Student: The site on the bacterial outer membrane lipoprotein Blc features a phenylalanine in a loop crowded with rings. The target is: MQPITAFDLNRYLGKWYEIARIDHSFERGLVQTSAEYSRNDDGTVQVKNRGYNPEKATWKESIGKAKFLGAPTTAALKVSFFGPFYGGYNVVYLDESYENALVIGSNLDYFWLLSRSPAMDAEKYNALMMKAGAMGVDVSKVLKVPQGK

The starting minibinder is: DLKKLLKKVTKAMKKAIKKNSNKDETLKFSIDFEGDTISFSVTPDGNMSASGEGDFDAEDGEPVMAVIRSLWENR

Structure prediction before any mutation:
């Protein structure tokens, strides 16, 4: 799969709700998950992830830093939440309105469906899952994230 | 080399723990690894962070965090 081109970071900034994910330890048990992207003063991208842990009744927040691997018009980045230890962040689908995105990390086991809206109708969701499957994502591993309303 | 990285982290953290008897203060220590300095901090409640200019695989970060947590909890 390939990161999208003609990527405009300024249009990608702001808040994204996590509609679905392949689950990993850093998000396990979290619901109402979101990511917010902004520019840092040094030209890197700030990544602010938030999620609610219903077992502990607490919100969790993680601040990371993302850098483009190459040209900023290709949506291939690396992200770190712990010092100089980086994982991949590749936008592999983004609709023309920048409303919905599919993101693949370092490999196909790291997958997110992001949306500007916390809700997504079933027809749109299923279409995006079909796209993810066509790219090689094992959609049977995908967890739909409760976002409340 | 992950094994060498973990040995350096362990050694530096143990030295830092010996030098800082106040468990209510953030513990800070650094290592030099593959030409880069990596700095670590652990708050009293166990929140850890790192900084540095290196470019290491995120999969190596998890064992590093595990070693730091083990040493912190057993201090």
């Amino acid at each position: 799969m390939q990161p999208i081109t003609a990527f405009d970071l300024n249009r990608y900034l702001g808040k994204w709700y996590e509609i679905a994910r392949i689950d990993h330890s850093f998000e396990r048990g979290l619901v109402q998950t979101s990511a917010e992207y902004s520019r840092n003063d040094d030209g890197t991208v700030q990544v602010k992830n938030r999620g609610y842990n219903p077992e502990k009744a607490t919100w969790k927040e993680s601040i990371g830093k993302a850098k483009f691997l190459g040209a900023p018009t290709t949506a291939a980045l690396k992200v770190s939440f712990f010092g100089p230890f980086y994982g991949g962040y590749n936008v592999v689908y983004l609709d023309e309105s920048y409303e919905n995105a599919l993101v693949i990390g370092s490999n196909l086991d790291y997958f997110w469906l992001l949306s500007r809206s916390p809700a997504m109708d079933a027809e749109k969701y299923n279409a995006l899952m079909m796209k993810a499957g066509a790219m090689g994502v094992d959609v049977s591993k995908v967890l739909k994230v409760p976002q409340g309303k | 080399d992950l094994k060498k990285l973990l040995k350096k982290v362990t050694k530096a953290m143990k030295k830092a723990i010996k030098k800082n008897s106040n468990k209510d203060e953030t513990l800070k220590f650094s290592i030099d690894f593959e030409g880069d300095t990596i700095s670590f901090s652990v708050t009293p409640d166990g929140n850890m962070s790192a900084s540095g200019e290196g470019d290491f695989d995120a999969e190596d970060g998890e064992p590093v965090m595990a070693v730091i947590r083990s040493l912190w909890e057993n201090r």

How do they meet?

Tutor: The target's F82 lies against binder residues F40, A50, V64 and M65. Its loop continues through G83, P84, F85 and Y86, with K78 on a nearby strand. All structures and binding effects here are computed, not measured.

Student: The first trial changes the binder's D to I at position 55, F to L at 56 and A to Q at 58. What happens?

Tutor: Predicted binding is reduced. Originally, loop residue D55 forms a salt bridge with the target's K78, while F56 and A58 hydrogen-bond to the target loop's backbone. The variant has no reliable pose, and no single substitution can be blamed.

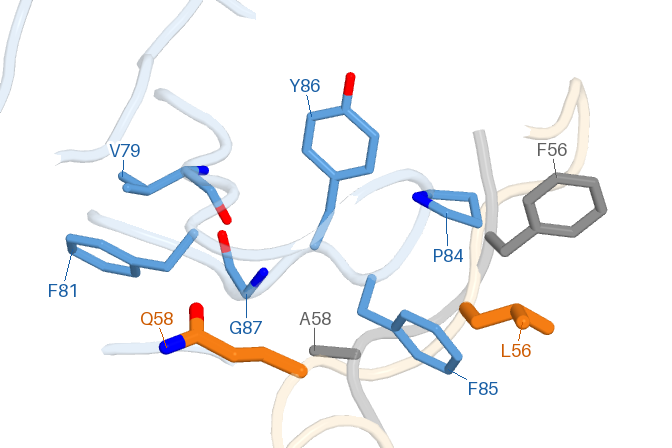
F to L at 56 and A to Q at 58 near the target's P84, F85 and Y86, with old side chains gray, new ones orange and target residues blue. Here and below, any dashes link polar atoms that lie close in one sampled model; some don't hold up in repeat predictions, and the text doesn't count them.

Student: What about A to Q at position 50?

Tutor: It is predicted to destabilize the complex greatly. A50, on the third strand, touches the target's F82 and makes a backbone hydrogen bond with G83. Glutamine may be too bulky there, though its placement is uncertain.

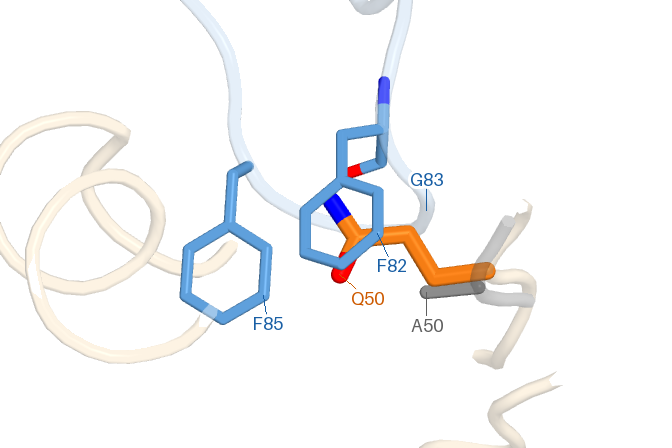
A to Q at 50, overlaid on the earlier pose beside the target's F82 and G83.

Student: And A to L at position 50, S to L at 51 and G to L at 52?

Tutor: Predicted binding is sharply reduced. These small residues run along the target's F82 to P84, with S51 and G52 only grazing it. Leucines could crowd that approach, but no dependable pose confirms this.

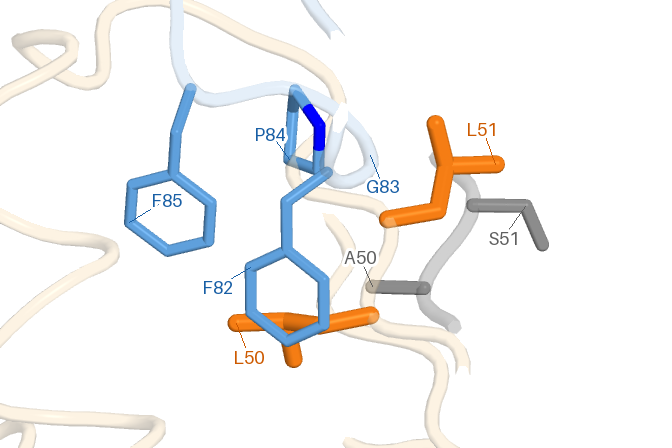
A to L at 50 and S to L at 51, overlaid on the earlier pose near the target's F82 to F85.

Student: D to Q at position 55, alone?

Tutor: That is predicted to impair binding severely, leaving the pose unresolved. Neutral glutamine cannot reproduce the salt bridge to the target's K78, which suggests the charge matters.

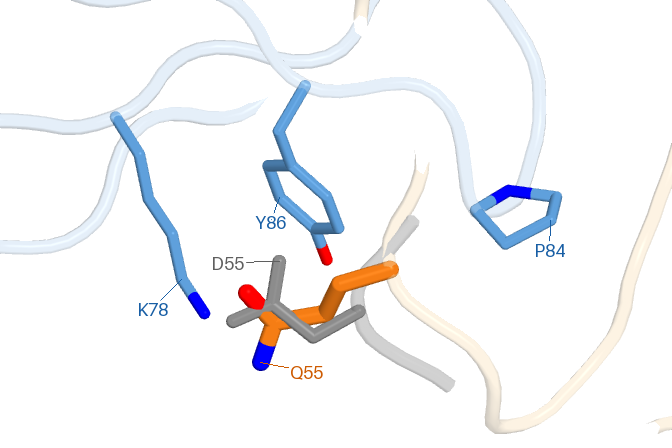
D to Q at 55 near the target's K78, P84 and Y86.

Student: F to Y at position 40, M to Q at 48 and F to Y at 56?

Tutor: The combination underperforms badly in silico. Beforehand, strand residue F40 rests on the target's F82, M48 brushes it, and F56 covers P84 and F85. All become more polar, and the new arrangement is uncertain.

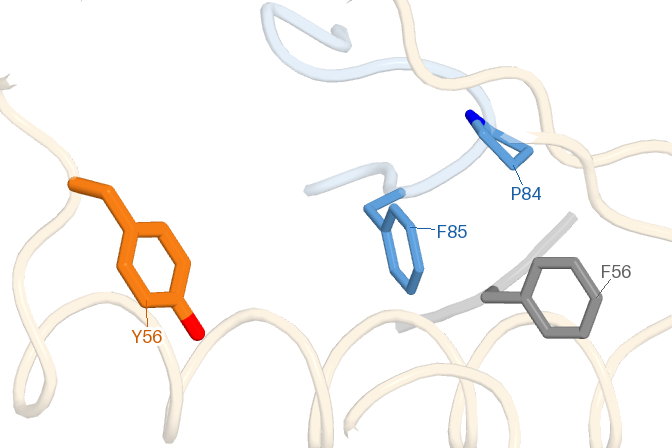
F to Y at 56, overlaid on the earlier pose beside the target's P84 and F85.

Student: F to Y at position 56 by itself?

Tutor: Predicted binding is improved, and this becomes the working design. Tyrosine keeps the ring against the target's P84 and F85, and the backbone hydrogen bonds with P84 and Y86. The unchanged contacts leave the gain unexplained.

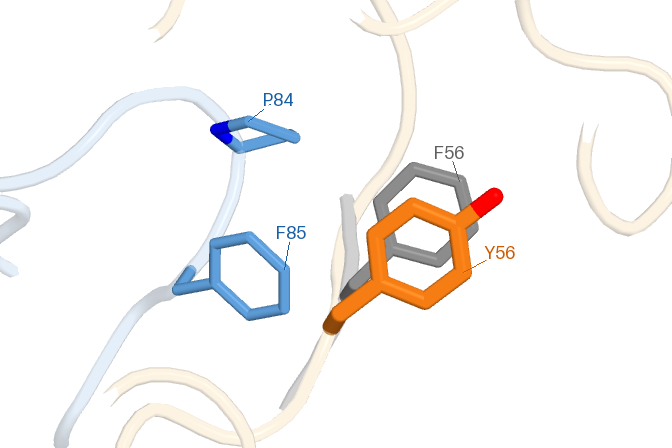
F to Y at 56 beside the target's P84 and F85.

Student: S to Q at position 51, E to M at 53 and D to Q at 55?

Tutor: Together they are predicted to destabilize the complex markedly. Q51 still skims the target's P84, and position 53 stays uninvolved. Q55 touches Y86 but offers K78 a hydrogen bond in place of the salt bridge, again suggesting a cost to losing the charge.

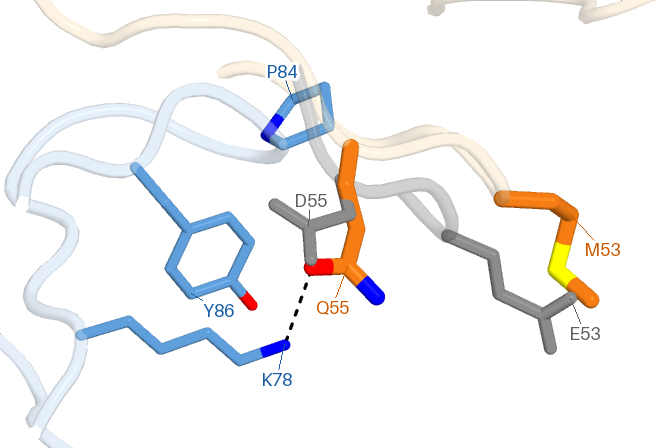
D to Q at 55 and E to M at 53, with the target's K78, P84 and Y86.

Student: A to V at position 58?

Tutor: Predicted binding is greatly reduced. This second-helix residue keeps its backbone hydrogen bond with the target's Y86, but its packing shifts from Y86 to F85. The binder's I38 and F40 also reach F85, while D60 loses it. Branched valine may disturb a close fit.

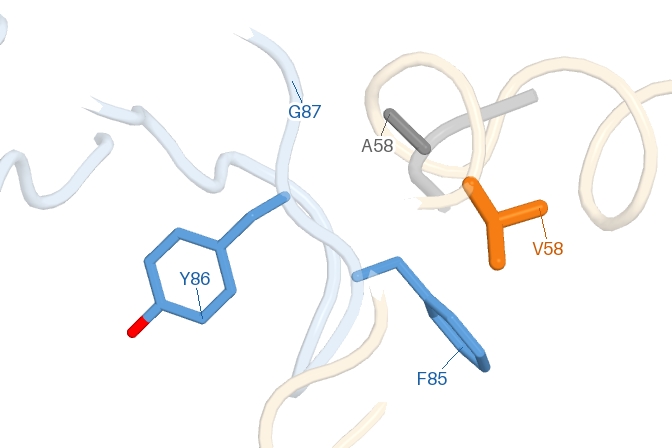
A to V at 58 beside the target's F85, Y86 and G87.

Student: L to K at position 5?

Tutor: It underperforms in silico. Leucine on the first helix gives the target's F85 a hydrophobic partner, whereas lysine hardly reaches it. A new hydrogen bond from the binder's E62 to the target's S25 apparently cannot compensate.

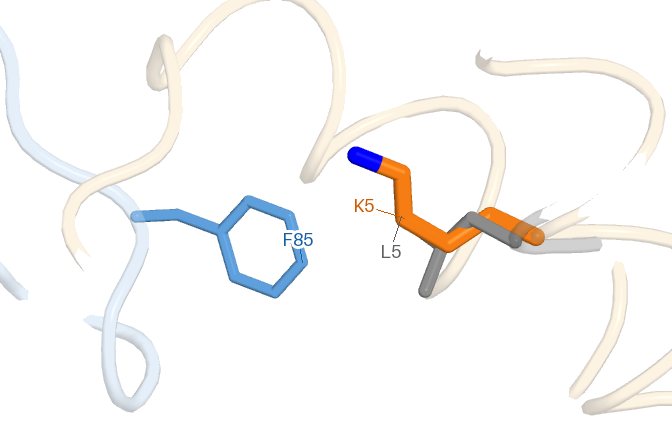
L to K at 5 near the target's F85.

Student: D to E at position 32?

Tutor: Predicted binding is essentially unchanged, so D32 stays. Neither acid makes lasting contact with the target from this spot on the first strand.

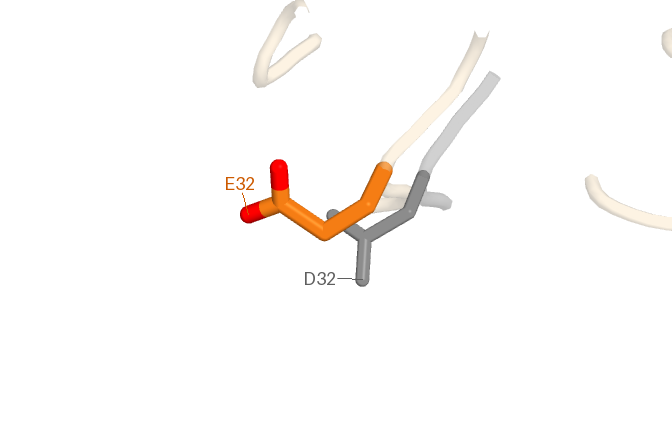
D to E at 32, with no target residue near enough to draw.

Student: S to H at position 51, A to E at 58 and M to E at 65?

Tutor: This set is predicted to impair binding strongly. H51 remains marginal, E58 keeps its bond with the target's Y86 and extends to G87, and E65 still meets F82. Acids beside aromatic rings may be costly, but their effects cannot be separated.

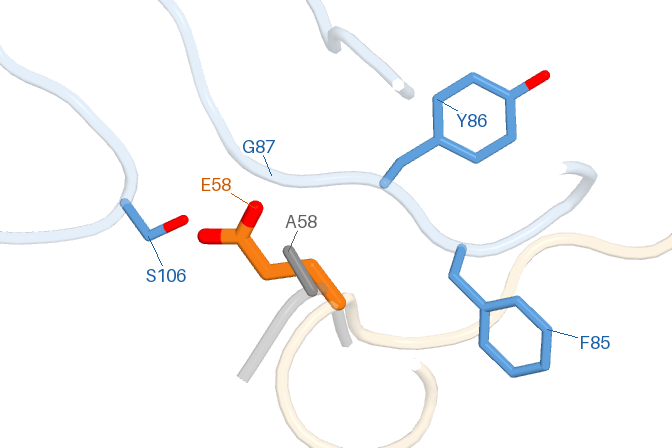
A to E at 58 near the target's F85, Y86 and G87.

Student: K to L at position 4, K to P at 23 and M to K at 65?

Tutor: The variant outperforms the working design in silico and replaces it. Positions 4 and 23 stay off the interface. K65, on the second helix, lies against the target's F82 as methionine does, plausibly through its long carbon chain, and the binder's E59 now touches the target's Y110. No substitution earns the credit alone.

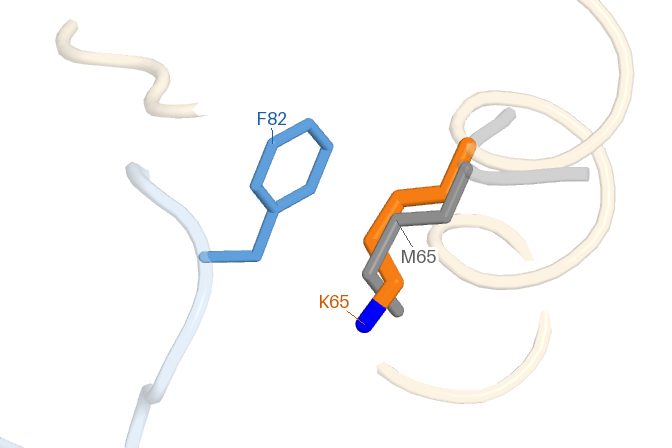
M to K at 65 beside the target's F82.

Student: A to S at position 50, D to E at 55 and Y to L at 56?

Tutor: Predicted binding is reduced. Yet S50 retains alanine's contacts, E55 keeps the salt bridge while adding packing on the target's K78 and Y86, and L56 still meets P84 and F85. Losing the flat ring could matter, but the contacts do not settle it.

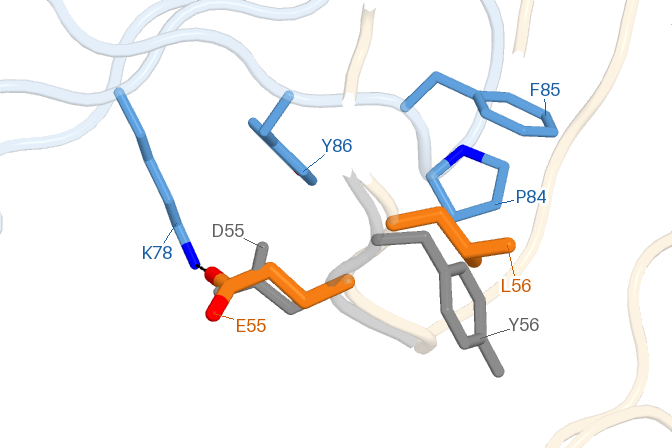
Y to L at 56 and D to E at 55, with the target's K78, P84, F85 and Y86.

Student: D to L at position 55, D to L at 57 and K to P at 65?

Tutor: They are predicted to destabilize the complex severely, and no trustworthy pose emerges. The target's K78 loses its acidic partner, leucine replaces an acid bordering F85 and Y86, and proline may distort the helix facing F82.

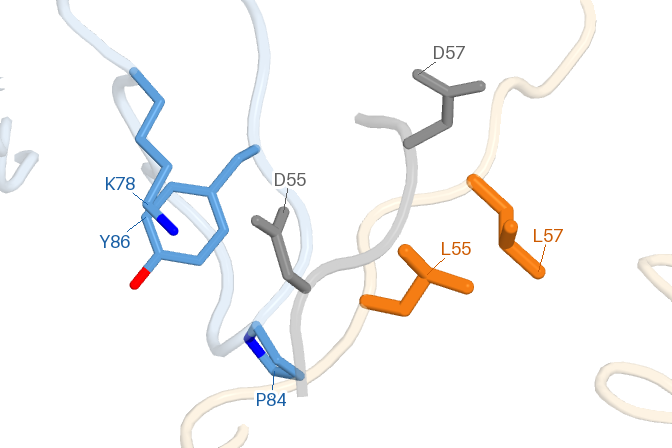
D to L at 55 and 57, overlaid on the earlier pose near the target's K78, P84 and Y86.

Student: K to R at position 7, D to E at 36 and M to Q at 48?

Tutor: These are predicted to improve binding, and all enter the working design. Positions 7 and 36 keep their charges away from the target, and Q48, on the third strand, only brushes F82, like methionine. The contacts offer no explanation. With substitutions at 48 and 56 now both accepted, tyrosine at 40 is the suspect in the fifth trial, though it is never tested alone.

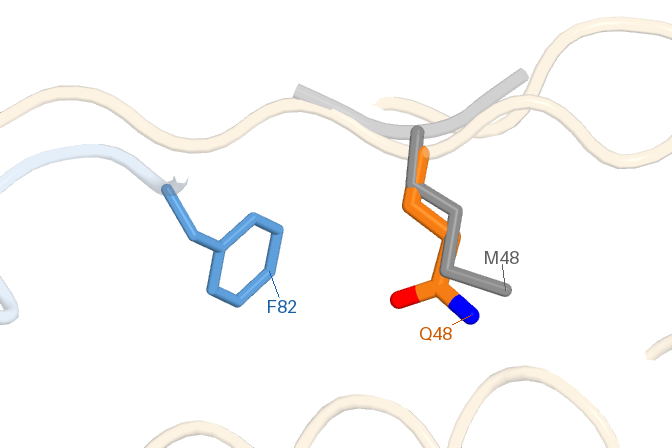
M to Q at 48 near the target's F82.

Student: Y to H at position 56?

Tutor: Predicted binding is much reduced, although histidine preserves the backbone bonds and the contacts with the target's P84 and F85. Its smaller, more polar ring may cover them less well than tyrosine or phenylalanine.

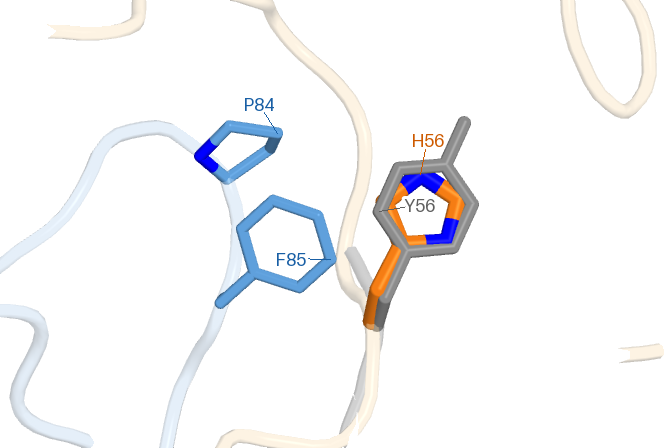
Y to H at 56 beside the target's P84 and F85.

Student: K to T at position 28, N to D at 47 and I to M at 68?

Tutor: Predicted binding is about the same, and none is kept. Strand positions 28 and 47 remain clear of the target, while M68 on the second helix gains only a glancing touch on F82.

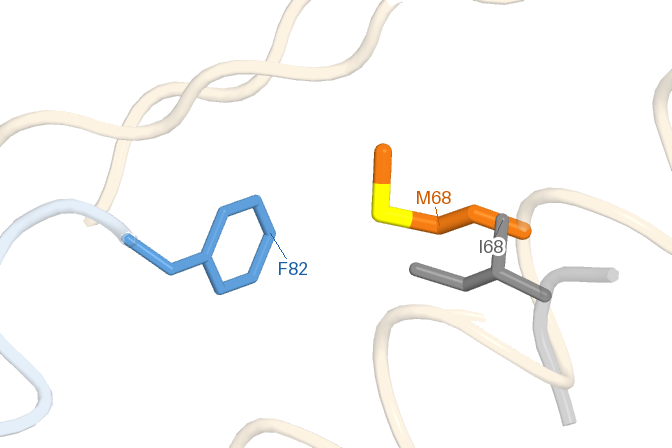
I to M at 68 near the target's F82.

Student: Which design comes out best?

Tutor: The working design from the fifteenth trial, which far outperforms the start in silico and has a confidently modelled interface: DLKLLLRKVTKAMKKAIKKNSNPDETLKFSIDFEGETISFSVTPDGNQSASGEGDYDAEDGEPVKAVIRSLWENR

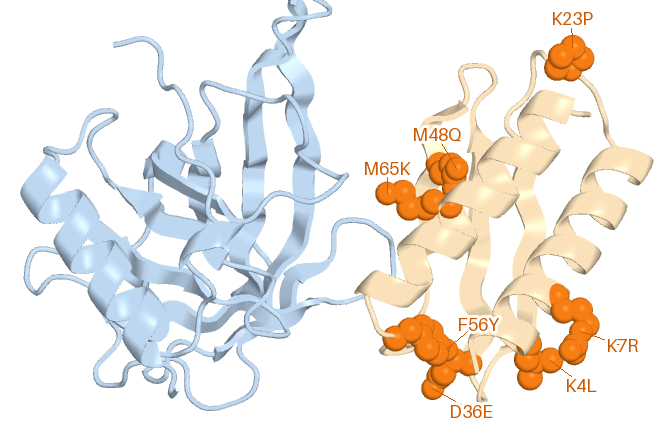
The final complex, with the target pale blue, the binder pale orange and side chains that differ from the start as orange spheres.

Student: What does this target want from a binder?

Tutor: The predictions favor nonpolar cover for its loop: the binder's L5 on F85, I38 on P84, and F40 and the carbon chain of K65 on F82. They favor a large aromatic ring at 56, preferably tyrosine, and small alanines at 50 and 58, with all three positions hydrogen-bonding to the target's backbone. D55 supplies a negative charge for the target's K78, and E59 hydrogen-bonds to its Y110. They argue against neutralizing 55, adding bulk at 50 or 58, and placing lysine at 5 or histidine at 56.